The target was molybdenum cofactor guanylyltransferase from Actinomycetota.

Target sequence: MGRDKATTTLEGRTLFDWVYTALSQVVPEVVVAGRQAIQGVRSVPDTLAGGRGPSAGIITGLMEAKGRSILVVAVDQPWVRPATLAALLDVRPQPATPLDGRLQVTCSTYTPRCIPILEEAARKEGSLQPVIPQLEGTAIPPEHWRSWGEDGRSWFSVDTPGDLQEGRSRYGTPGAR

Starting minibinder sequence: LSEKEKKALRAYKKNGELDPTEYGAAVVFEGDTVYIFFMNDNFVIKKFLIMPKSDFDKLIEEV

This is the structural model for those sequences.
């Protein structure tokens, strides 16, 4: 189990750095939720009492967006493509998530109306799979996201050294467009 | 379940998988929990079901 995925490196850059760079190309502001400050990056601590995992970070991001929708990418997805993120931002209705075996809930858009549902998920330590469905959001099928040039790399998560090697074998160097 | 929803589940039963573009539906396993999503022609999720795998197996047997 990785202890601090932000310090894991791939091709001489941290996993976070790959993700931050991709996000920076498609949105005007990037916020890191629930982590220690990273040099040159605005960080906001999680405020959800008793909350854990991705739901707390998503809630924090939604609160910082002050009524706007947000684009969420987990820091352990270094092959995320800017072109995929741009296309994802344009999907309506929001919230919207790619469907690839399951809903890819940490590579998705979220709206402020998600907050109460995310809070309940955090309290129950429940799955994020039903969050977007409860708001009648969009589940983007493979045929559609493949038309963006996406092959699943954008939501490939690195949890172990084995995942890192598998991702390198499948997708090569991050930073492809 | 509507007839369209049953048709999707019968396709899953027959093929062991489900093309969401063709059927407007998806089956997702997470641990012992099964999610079934039903979508309209624009892939907006209009209905979903959550059940233990044991209930899902029973449902699939019946369609």
């Amino acid at each position: 189990m990785g202890r601090d995925k932000a310090t894991t490196t791939l091709e001489g850059r941290t996993l976070f750095d790959w993700v931050y760079t991709a996000l920076s190309q498609v949105v005007p502001e990037v916020v890191v939720a629930g982590r220690q400050a990273i040099q040159g990056v605005r960080s906001v601590p999680d405020t959800l009492a008793g909350g854990r995992g991705p739901s707390a970070g998503i809630i924090t991001g939604l609160m910082e967006a002050k009524g706007r929708s947000i684009l969420v990418v987990a820091v352990d997805q270094p092959w995320v493509r800017p072109a995929t993120l741009a296309a994802l931002l344009d999907v309506r209705p929001q919230p919207a998530t790619p469907l690839d075996g399951r809903l890819q809930v940490t590579c998705s858009t979220y709206t402020p109306r998600c907050i109460p549902i995310l809070e309940e998920a955090a309290r129950k330590e429940g799955s994020l799979q039903p969050v977007i469905p409860q708001l009648e959001g969009t589940a983007i099928p493979p045929e559609h996201w493949r038309s963006w040039g996406e092959d699943g790399r954008s939501w490939f998560s690195v949890d172990t050294p084995g995942d890192l090697q598998e991702g390198r074998s499948r997708y090569g160097t991050p930073g492809a467009r | 379940l509507s007839e369209k929803e049953k048709k999707a589940l019968r396709a899953y039963k027959k093929n062991g998988e489900l093309d969401p573009t063709e059927y407007g539906a998806a089956v997702v396993f997470e641990g012992d929990t099964v999610y079934i999503f039903f979508m309209n022609d624009n892939f907006v999720i209009k209905k979903f079901l959550i059940m233990p795998k044991s209930d899902f197996d029973k449902l699939i047997e019946e369609v």

All structures and effects on binding here were computed, not measured, with each outcome reflecting how a predicted interface was judged.

## Trial 1: Ala26Lys

Ala26Lys replaced a small residue in the binder's first strand that rested against target Leu99. The predicted result was a loss of binding, and the starting design remained the reference. The variant could not be placed on the target with confidence. A long, charged side chain probably fitted poorly where a methyl group had met a leucine.

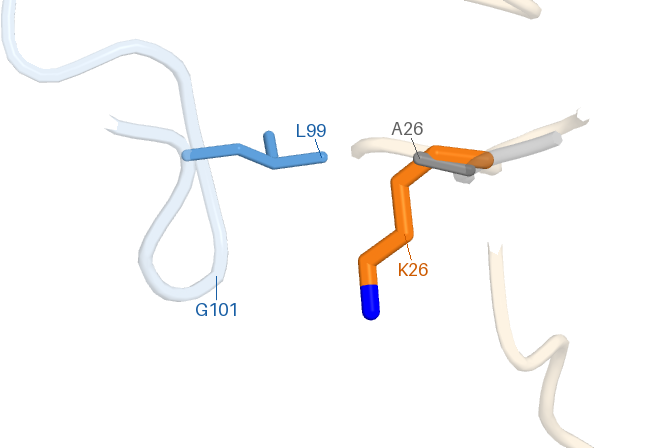
Ala26Lys, with the old side chain in gray, the new one in orange, and target Leu99 and Gly101 in blue. Here and below, any dashes link polar atoms that lie close in one sampled model; a bond that most other predictions lack is treated as absent in the text.

## Trial 2: Leu18Ile and Gly24Lys

Leu18Ile and Gly24Lys changed two binder loop residues that had no steady contact with the target. Their predicted effect was to improve binding, and the variant became the reference. Neither new residue settled against the target, and the backbone hydrogen bond from binder Phe29 to target Arg102 was lost, so the contacts did not explain the gain.

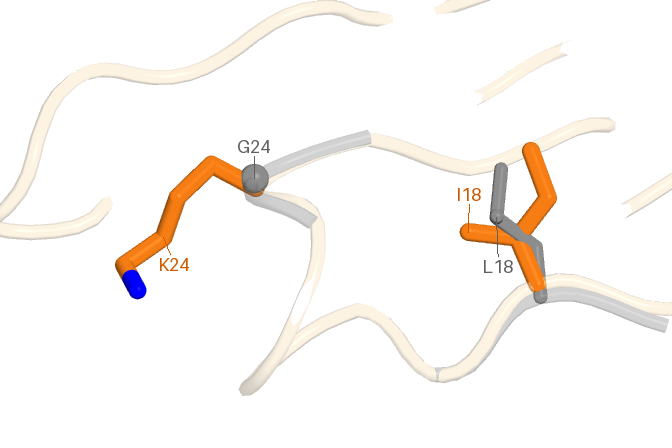
Leu18Ile and Gly24Lys, with no target residue near enough to draw.

## Trial 3: Thr21Lys, Glu30Ser and Met39Ile

This trial combined Thr21Lys, Glu30Ser and Met39Ile. Binder Glu30 had packed against target Arg102, formed a salt bridge with it and hydrogen-bonded to target Ser127. Binder Thr21 had only grazed target Pro141 and Glu143, as binder Met39 had target Ala139.

Modelled engagement of the target waned sharply, and the reference was kept. No reliable pose emerged. Losing the salt bridge was a plausible cause, since serine is short and uncharged, but the substitutions were not tested separately.

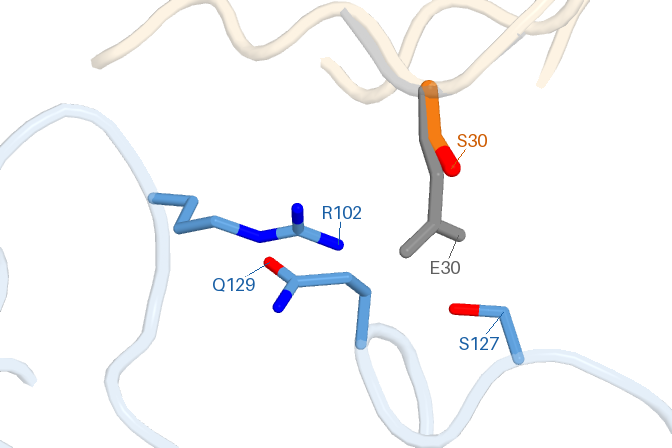
Glu30Ser, with the variant laid onto the earlier design's pose beside target Arg102, Ser127 and Gln129.

## Trial 4: Val28Ile and Phe37Met

Val28Ile enlarged a first-strand residue lying against target Arg102, while Phe37Met replaced a second-strand ring that touched target Leu103 and Pro133. The variant was predicted to bind better and became the reference.

Binder Ile28 stayed on target Arg102, and Met37 reached target Leu99, Leu103 and Ala139. Elsewhere in the binder, Tyr35 gained a hydrogen bond to target Ser127, Ile45 packed against target Gly137, and Phe48 traded target Gln134 for Gln129. Flexible methionine may have followed this nonpolar surface better than a rigid ring, though the isoleucine could also have contributed.

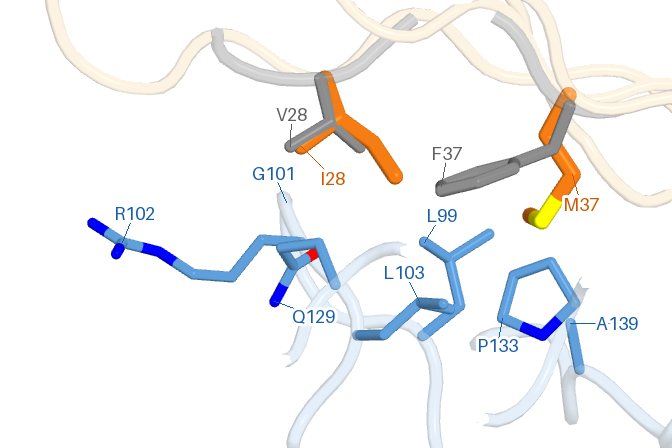
Phe37Met and Val28Ile among target Leu99, Gly101, Arg102, Leu103, Gln129, Pro133 and Ala139.

## Trial 5: Asn42Lys

Asn42Lys altered a binder loop residue that only brushed target Thr138. The computed result was a large loss of binding, so the reference stood. The variant had no dependable placement, which so faint a contact did not explain. Asparagine readily adopts turn conformations, and it may have shaped the loop carrying binder Phe43 and Ile45, both of which made backbone hydrogen bonds to the target.

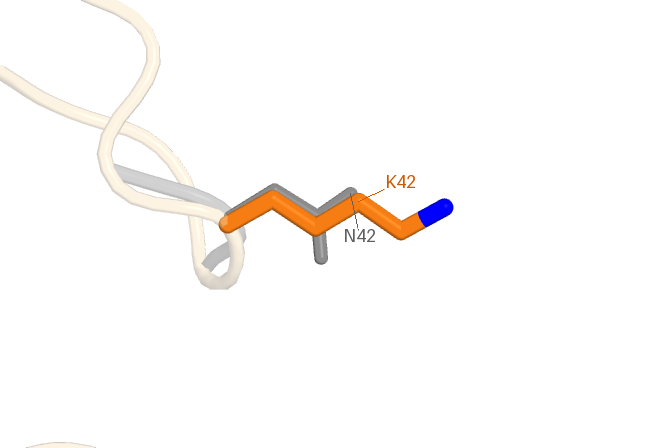
Asn42Lys, with no target residue within drawing range.

## Trial 6: Glu17Lys

Glu17Lys reversed the charge of a binder loop residue with no stable target contact. Relative to the reference, it did essentially nothing to predicted binding and was not carried forward. The lysine also stayed off the target, suggesting that charge mattered little here.

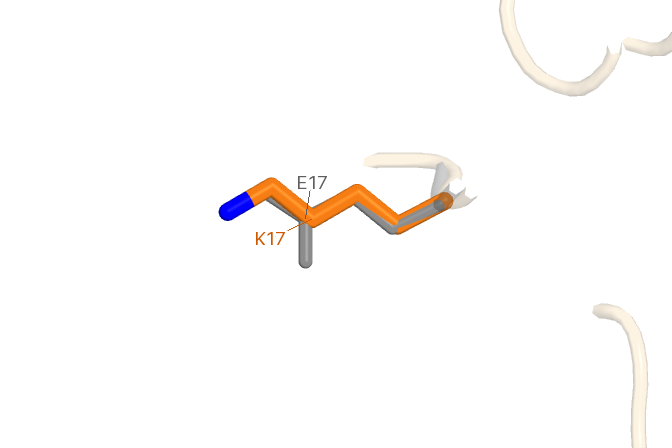
Glu17Lys, with no target residue close enough to show.

## Trial 7: Phe48Asn

Phe48Asn removed a ring in the binder's third strand that lay across target Gln129, Pro130 and Pro133. Predicted engagement weakened, and the reference was retained.

Asn48 touched only target Pro133. Binder Tyr35 lost its hydrogen bond to target Ser127, and binder Met37 and Ile50 came away from target Ala139 and Pro130, respectively. Aromatic rings pack well against prolines, and a small polar amide probably could not cover the same surface.

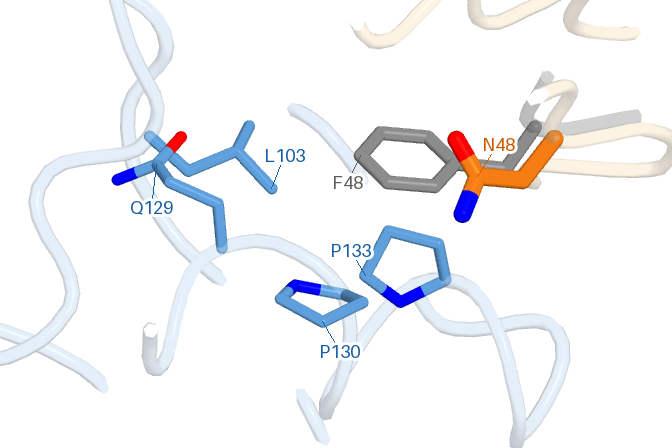
Phe48Asn beside target Leu103, Gln129, Pro130 and Pro133.

## Trial 8: Thr21Ser, Val27Ile and Ile50Thr

Thr21Ser, Val27Ile and Ile50Thr came together. In the binder, Thr21 had leaned on target Glu143 from a loop, Val27 had skimmed target Gly101 from the first strand, and Ile50 had met target Pro130 from the third. The variant was expected to bind better and became the reference.

Ser21 kept the packing and added a hydrogen bond to target Glu143. Ile27 remained marginal, and Thr50 made no steady contact. The less hindered serine hydroxyl may have reached the carboxylate more easily, although its share of the gain was not isolated.

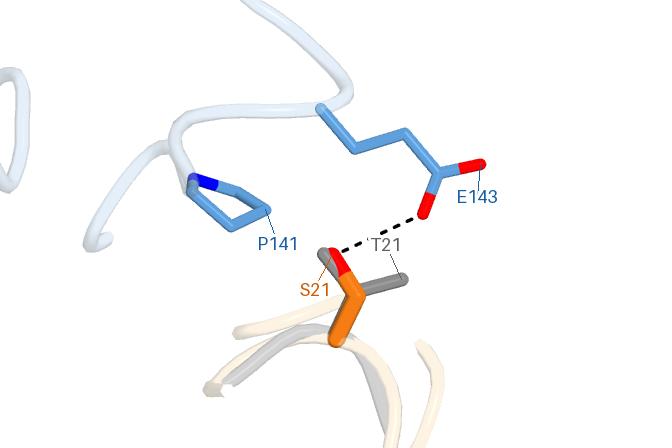
Thr21Ser next to target Pro141 and Glu143.

## Trial 9: Ala11Glu

Ala11Glu put a charge on the binder's first helix, at a position with no lasting target contact. The prediction was for about the same binding, and the reference kept its alanine. The glutamate found no steady partner on the target either, which probably accounted for the tolerance.

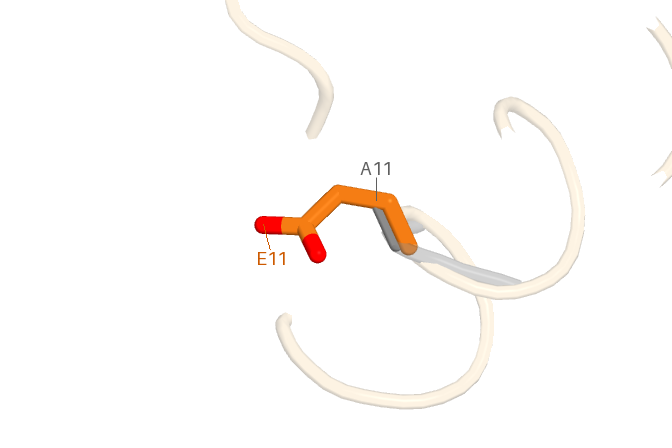
Ala11Glu, with no target residue near enough to appear.

## Trial 10: Ser21Leu and Phe48Leu

Ser21Leu removed the hydroxyl bonded to target Glu143, and Phe48Leu replaced the ring on target Gln129, Pro130 and Pro133. Their computed effect was to reduce binding, and neither was kept.

Leu21 still touched target Glu143 but made no hydrogen bond, while Leu48 reached only the two prolines. Binder Met37 also lost target Leu99 and Ala139. The missing bond, the smaller nonpolar surface at position 48, or both could have been responsible.

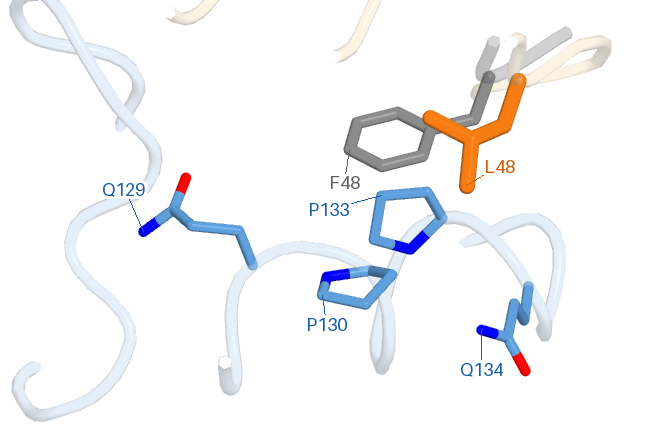
Phe48Leu with target Gln129, Pro130, Pro133 and Gln134.

## Trial 11: Leu1Met and Arg10Lys

Leu1Met and Arg10Lys were conservative substitutions at the binder's amino terminus and in its first helix, where neither old residue consistently touched the target. Modelled engagement intensified, and both entered the reference. The new residues were likewise outside the interface, leaving the gain unexplained by contacts.

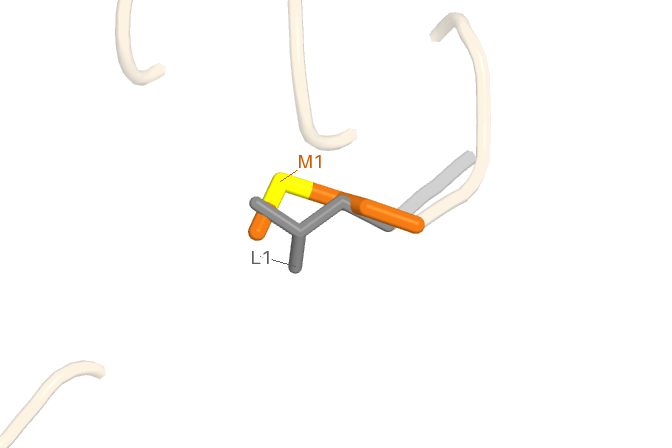
Leu1Met, with no target residue close enough to draw.

## Trial 12: Ala26Phe and Glu30Asn

Ala26Phe and Glu30Asn both fell in the binder's first strand. Ala26 had sat against target Leu99, while Glu30 had made the salt bridge to target Arg102 and a hydrogen bond to target Ser127. The variant was predicted to bind far worse, and the reference stood.

Its position on the target was uncertain. Phenylalanine may have crowded a site suited to alanine, as lysine may have in trial 1, and neutral asparagine could not supply a salt bridge. The two effects could not be separated.

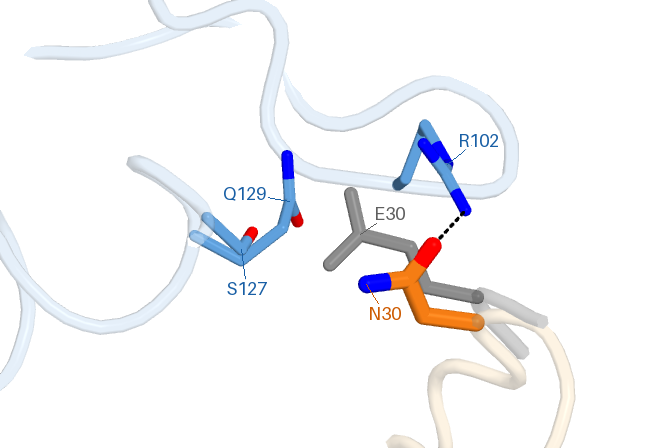
Glu30Asn near target Arg102, Ser127 and Gln129.

## Trial 13: Ile28Val and Val44Thr

Ile28Val restored the starting residue against target Arg102, and Val44Thr added polarity to a loop residue touching target Pro93 and Glu136. The predicted result was weaker binding, so both were set aside.

Val28 still met target Arg102, and binder Phe29 regained its backbone hydrogen bond there, but Thr44 lost target Pro93. Binder Met37 left target Leu99 and Ala139, and binder Phe48 left target Gln129. A hydroxyl probably suited the proline less than a methyl had, though shortening residue 28 may also have loosened the packing.

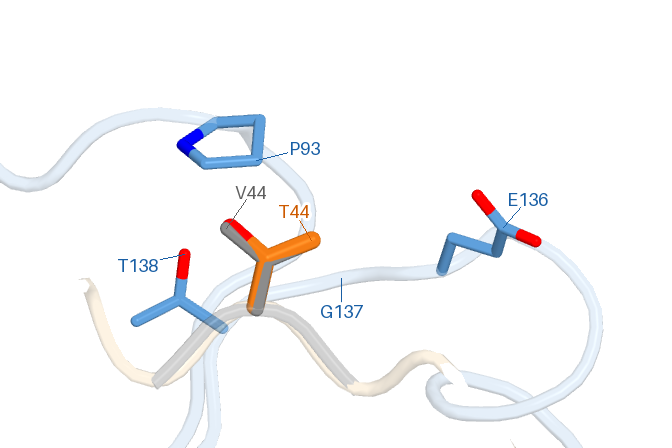
Val44Thr among target Pro93, Glu136, Gly137 and Thr138.

## Trial 14: Ser21Gly and Phe43Gln

Ser21Gly deleted the side chain bonded to target Glu143. Phe43Gln changed a loop residue that packed against target Pro141 and His144 and shared a backbone hydrogen bond with target Ala139. Together they greatly reduced predicted binding, and the reference was unchanged.

No trustworthy pose was found. The ring may have held the loop in place for backbone pairing, while glycine would have forfeited a hydrogen bond and added flexibility. Either could have mattered.

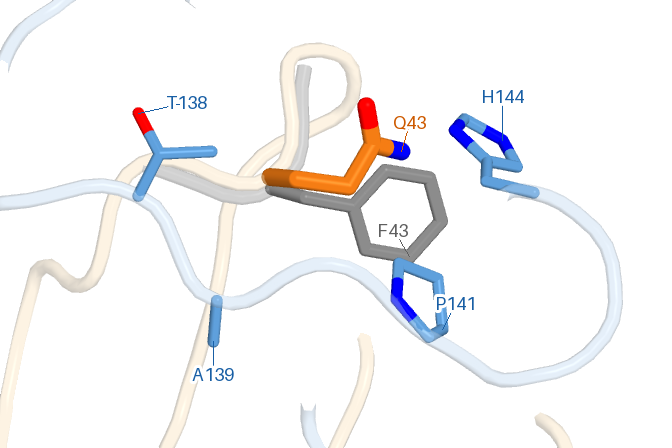
Phe43Gln beside target Thr138, Ala139, Pro141 and His144.

## Trial 15: Ile36Val

Ile36Val trimmed a second-strand binder residue that had no steady target contact. Predicted engagement strengthened, and the variant became the reference. Valine made no such contact either, so the cause was unclear. Lying between binder Tyr35 and Met37, it may have adjusted how the strand presented those interface residues.

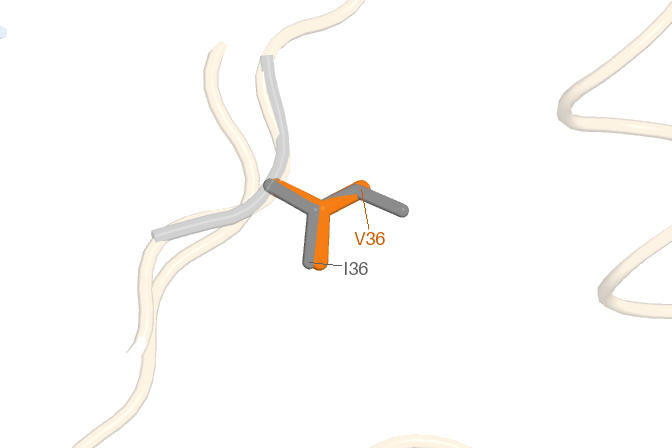
Ile36Val, with no target residue in drawing range.

## Trial 16: Ser21Asn and Phe48Lys

Ser21Asn changed the hydrogen-bond partner of target Glu143, and Phe48Lys replaced the ring covering target Gln129, Pro130 and Pro133. The variant was computed to bind far worse and was dropped.

Asn21 preserved both the bond and the packing, whereas Lys48 retained only the prolines. Binder Tyr35 lost its bond to target Ser127, and binder Met37 shifted from target Leu99 and Ala139 to Pro133. A charged chain on the proline patch was the likelier cause, although it was not tested alone.

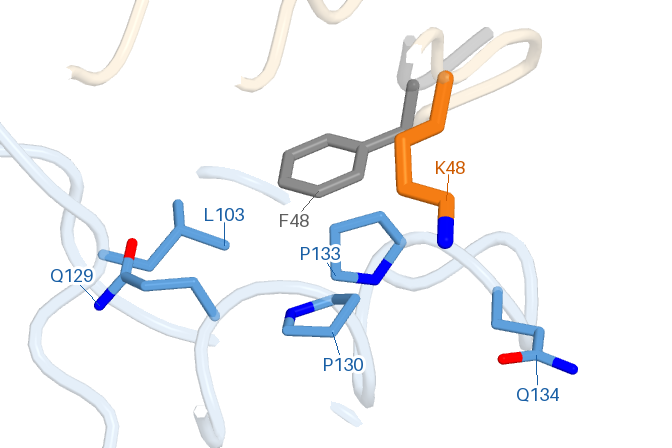
Phe48Lys with target Leu103, Gln129, Pro130, Pro133 and Gln134.

## Trial 17: Lys4Arg and Met37Tyr

Lys4Arg changed a helix residue outside the interface, while Met37Tyr replaced the side chain spanning target Leu99, Leu103 and Ala139. The modelled result was a large loss of binding, and the reference was kept.

Arg4 stayed off the target. Tyr37 packed against target Leu103 and Pro133, as the original phenylalanine had, and hydrogen-bonded to the backbone of target Gln129. The contacts that binder Tyr35, Ile45 and Phe48 had gained in trial 4 all disappeared, and Phe48 returned to target Gln134. This reversal suggested that a ring at position 37 seated the sheet less favorably, even with an added hydrogen bond.

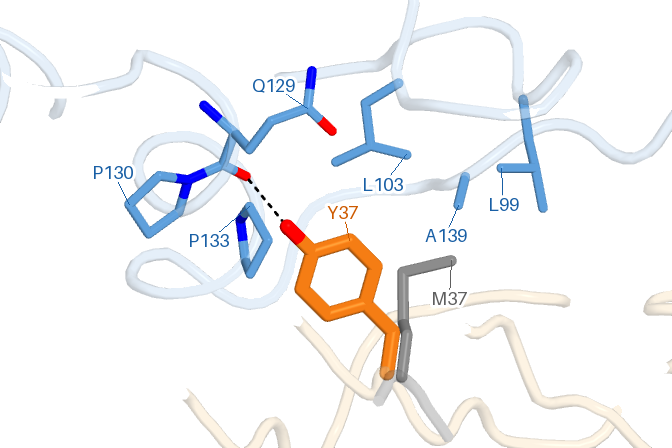
Met37Tyr among target Leu99, Leu103, Gln129, Pro130, Pro133 and Ala139.

## Trial 18: Glu30Asp and Phe48Tyr

Glu30Asp shortened the acid that engaged target Arg102 and Ser127, and Phe48Tyr added a hydroxyl to the ring on target Gln129, Pro130 and Pro133. Predicted engagement fell steeply, and neither substitution was adopted.

Asp30 kept both polar interactions, but Tyr48 lay on target Pro133 and Gln134. Binder Tyr35 lost its bond to target Ser127, and binder Met37 lost target Leu99 and Ala139. The hydroxyl may have displaced the ring, or the shorter acid may have pulled the sheet out of position.

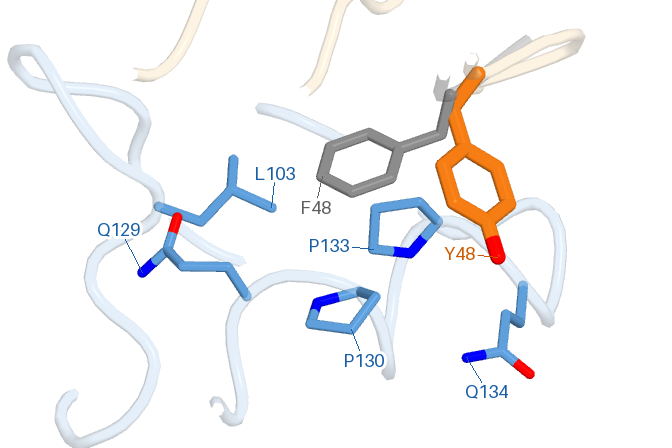
Phe48Tyr beside target Leu103, Gln129, Pro130, Pro133 and Gln134.

## The final design

The best design was the reference from trial 15, which had a confidently modelled interface and was predicted to bind far better than the start. It carried Leu1Met, Arg10Lys, Leu18Ile, Thr21Ser, Gly24Lys, Val27Ile, Val28Ile, Ile36Val, Phe37Met and Ile50Thr.

Final sequence: MSEKEKKALKAYKKNGEIDPSEYKAAIIFEGDTVYVMFMNDNFVIKKFLTMPKSDFDKLIEEV

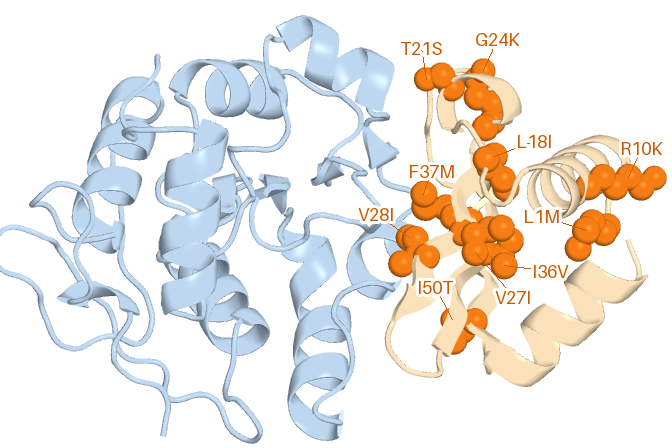
The final complex, with the target in pale blue, the binder in pale orange, and side chains that differ from the start as orange spheres.

## What the predictions favored

The predictions favored closely fitted nonpolar side chains on the binder's sheet: small Ala26 beside target Leu99, flexible Met37 across target Leu99, Leu103 and Ala139, and Phe48 over target Gln129, Pro130 and Pro133. Every weaker variant with a confident pose lost the contact between binder residue 37 and target Ala139, making it a useful sign of fit.

Polar contacts bordered this patch. Target Arg102 received a salt bridge from binder Glu30, packing from Ile28 and a backbone hydrogen bond from Phe29, while target Ser127 bonded to binder Glu30 and Tyr35. In one binder loop, Pro20 lay on target Leu99 and Ser21 offered a small hydrogen-bond donor to target Glu143. In another, Phe43 and Ile45 paired with the target backbone at Ala139 and Gly137, and hydrophobic Phe43 and Val44 covered target Pro141 and Pro93. Binder Lys46 added a salt bridge to target Glu136.

On the binder, single substitutions argued against lysine at 26 or 42 and asparagine at 48. Combined ones argued, less directly, against a ring at 26 or 37, polar residues at 43 or 44, a neutral or shorter residue at 30, and the other replacements tried for Phe48. Several predicted gains arose away from the target, so the predictions also favored modest changes to the binder's scaffold, with these interface side chains left in place.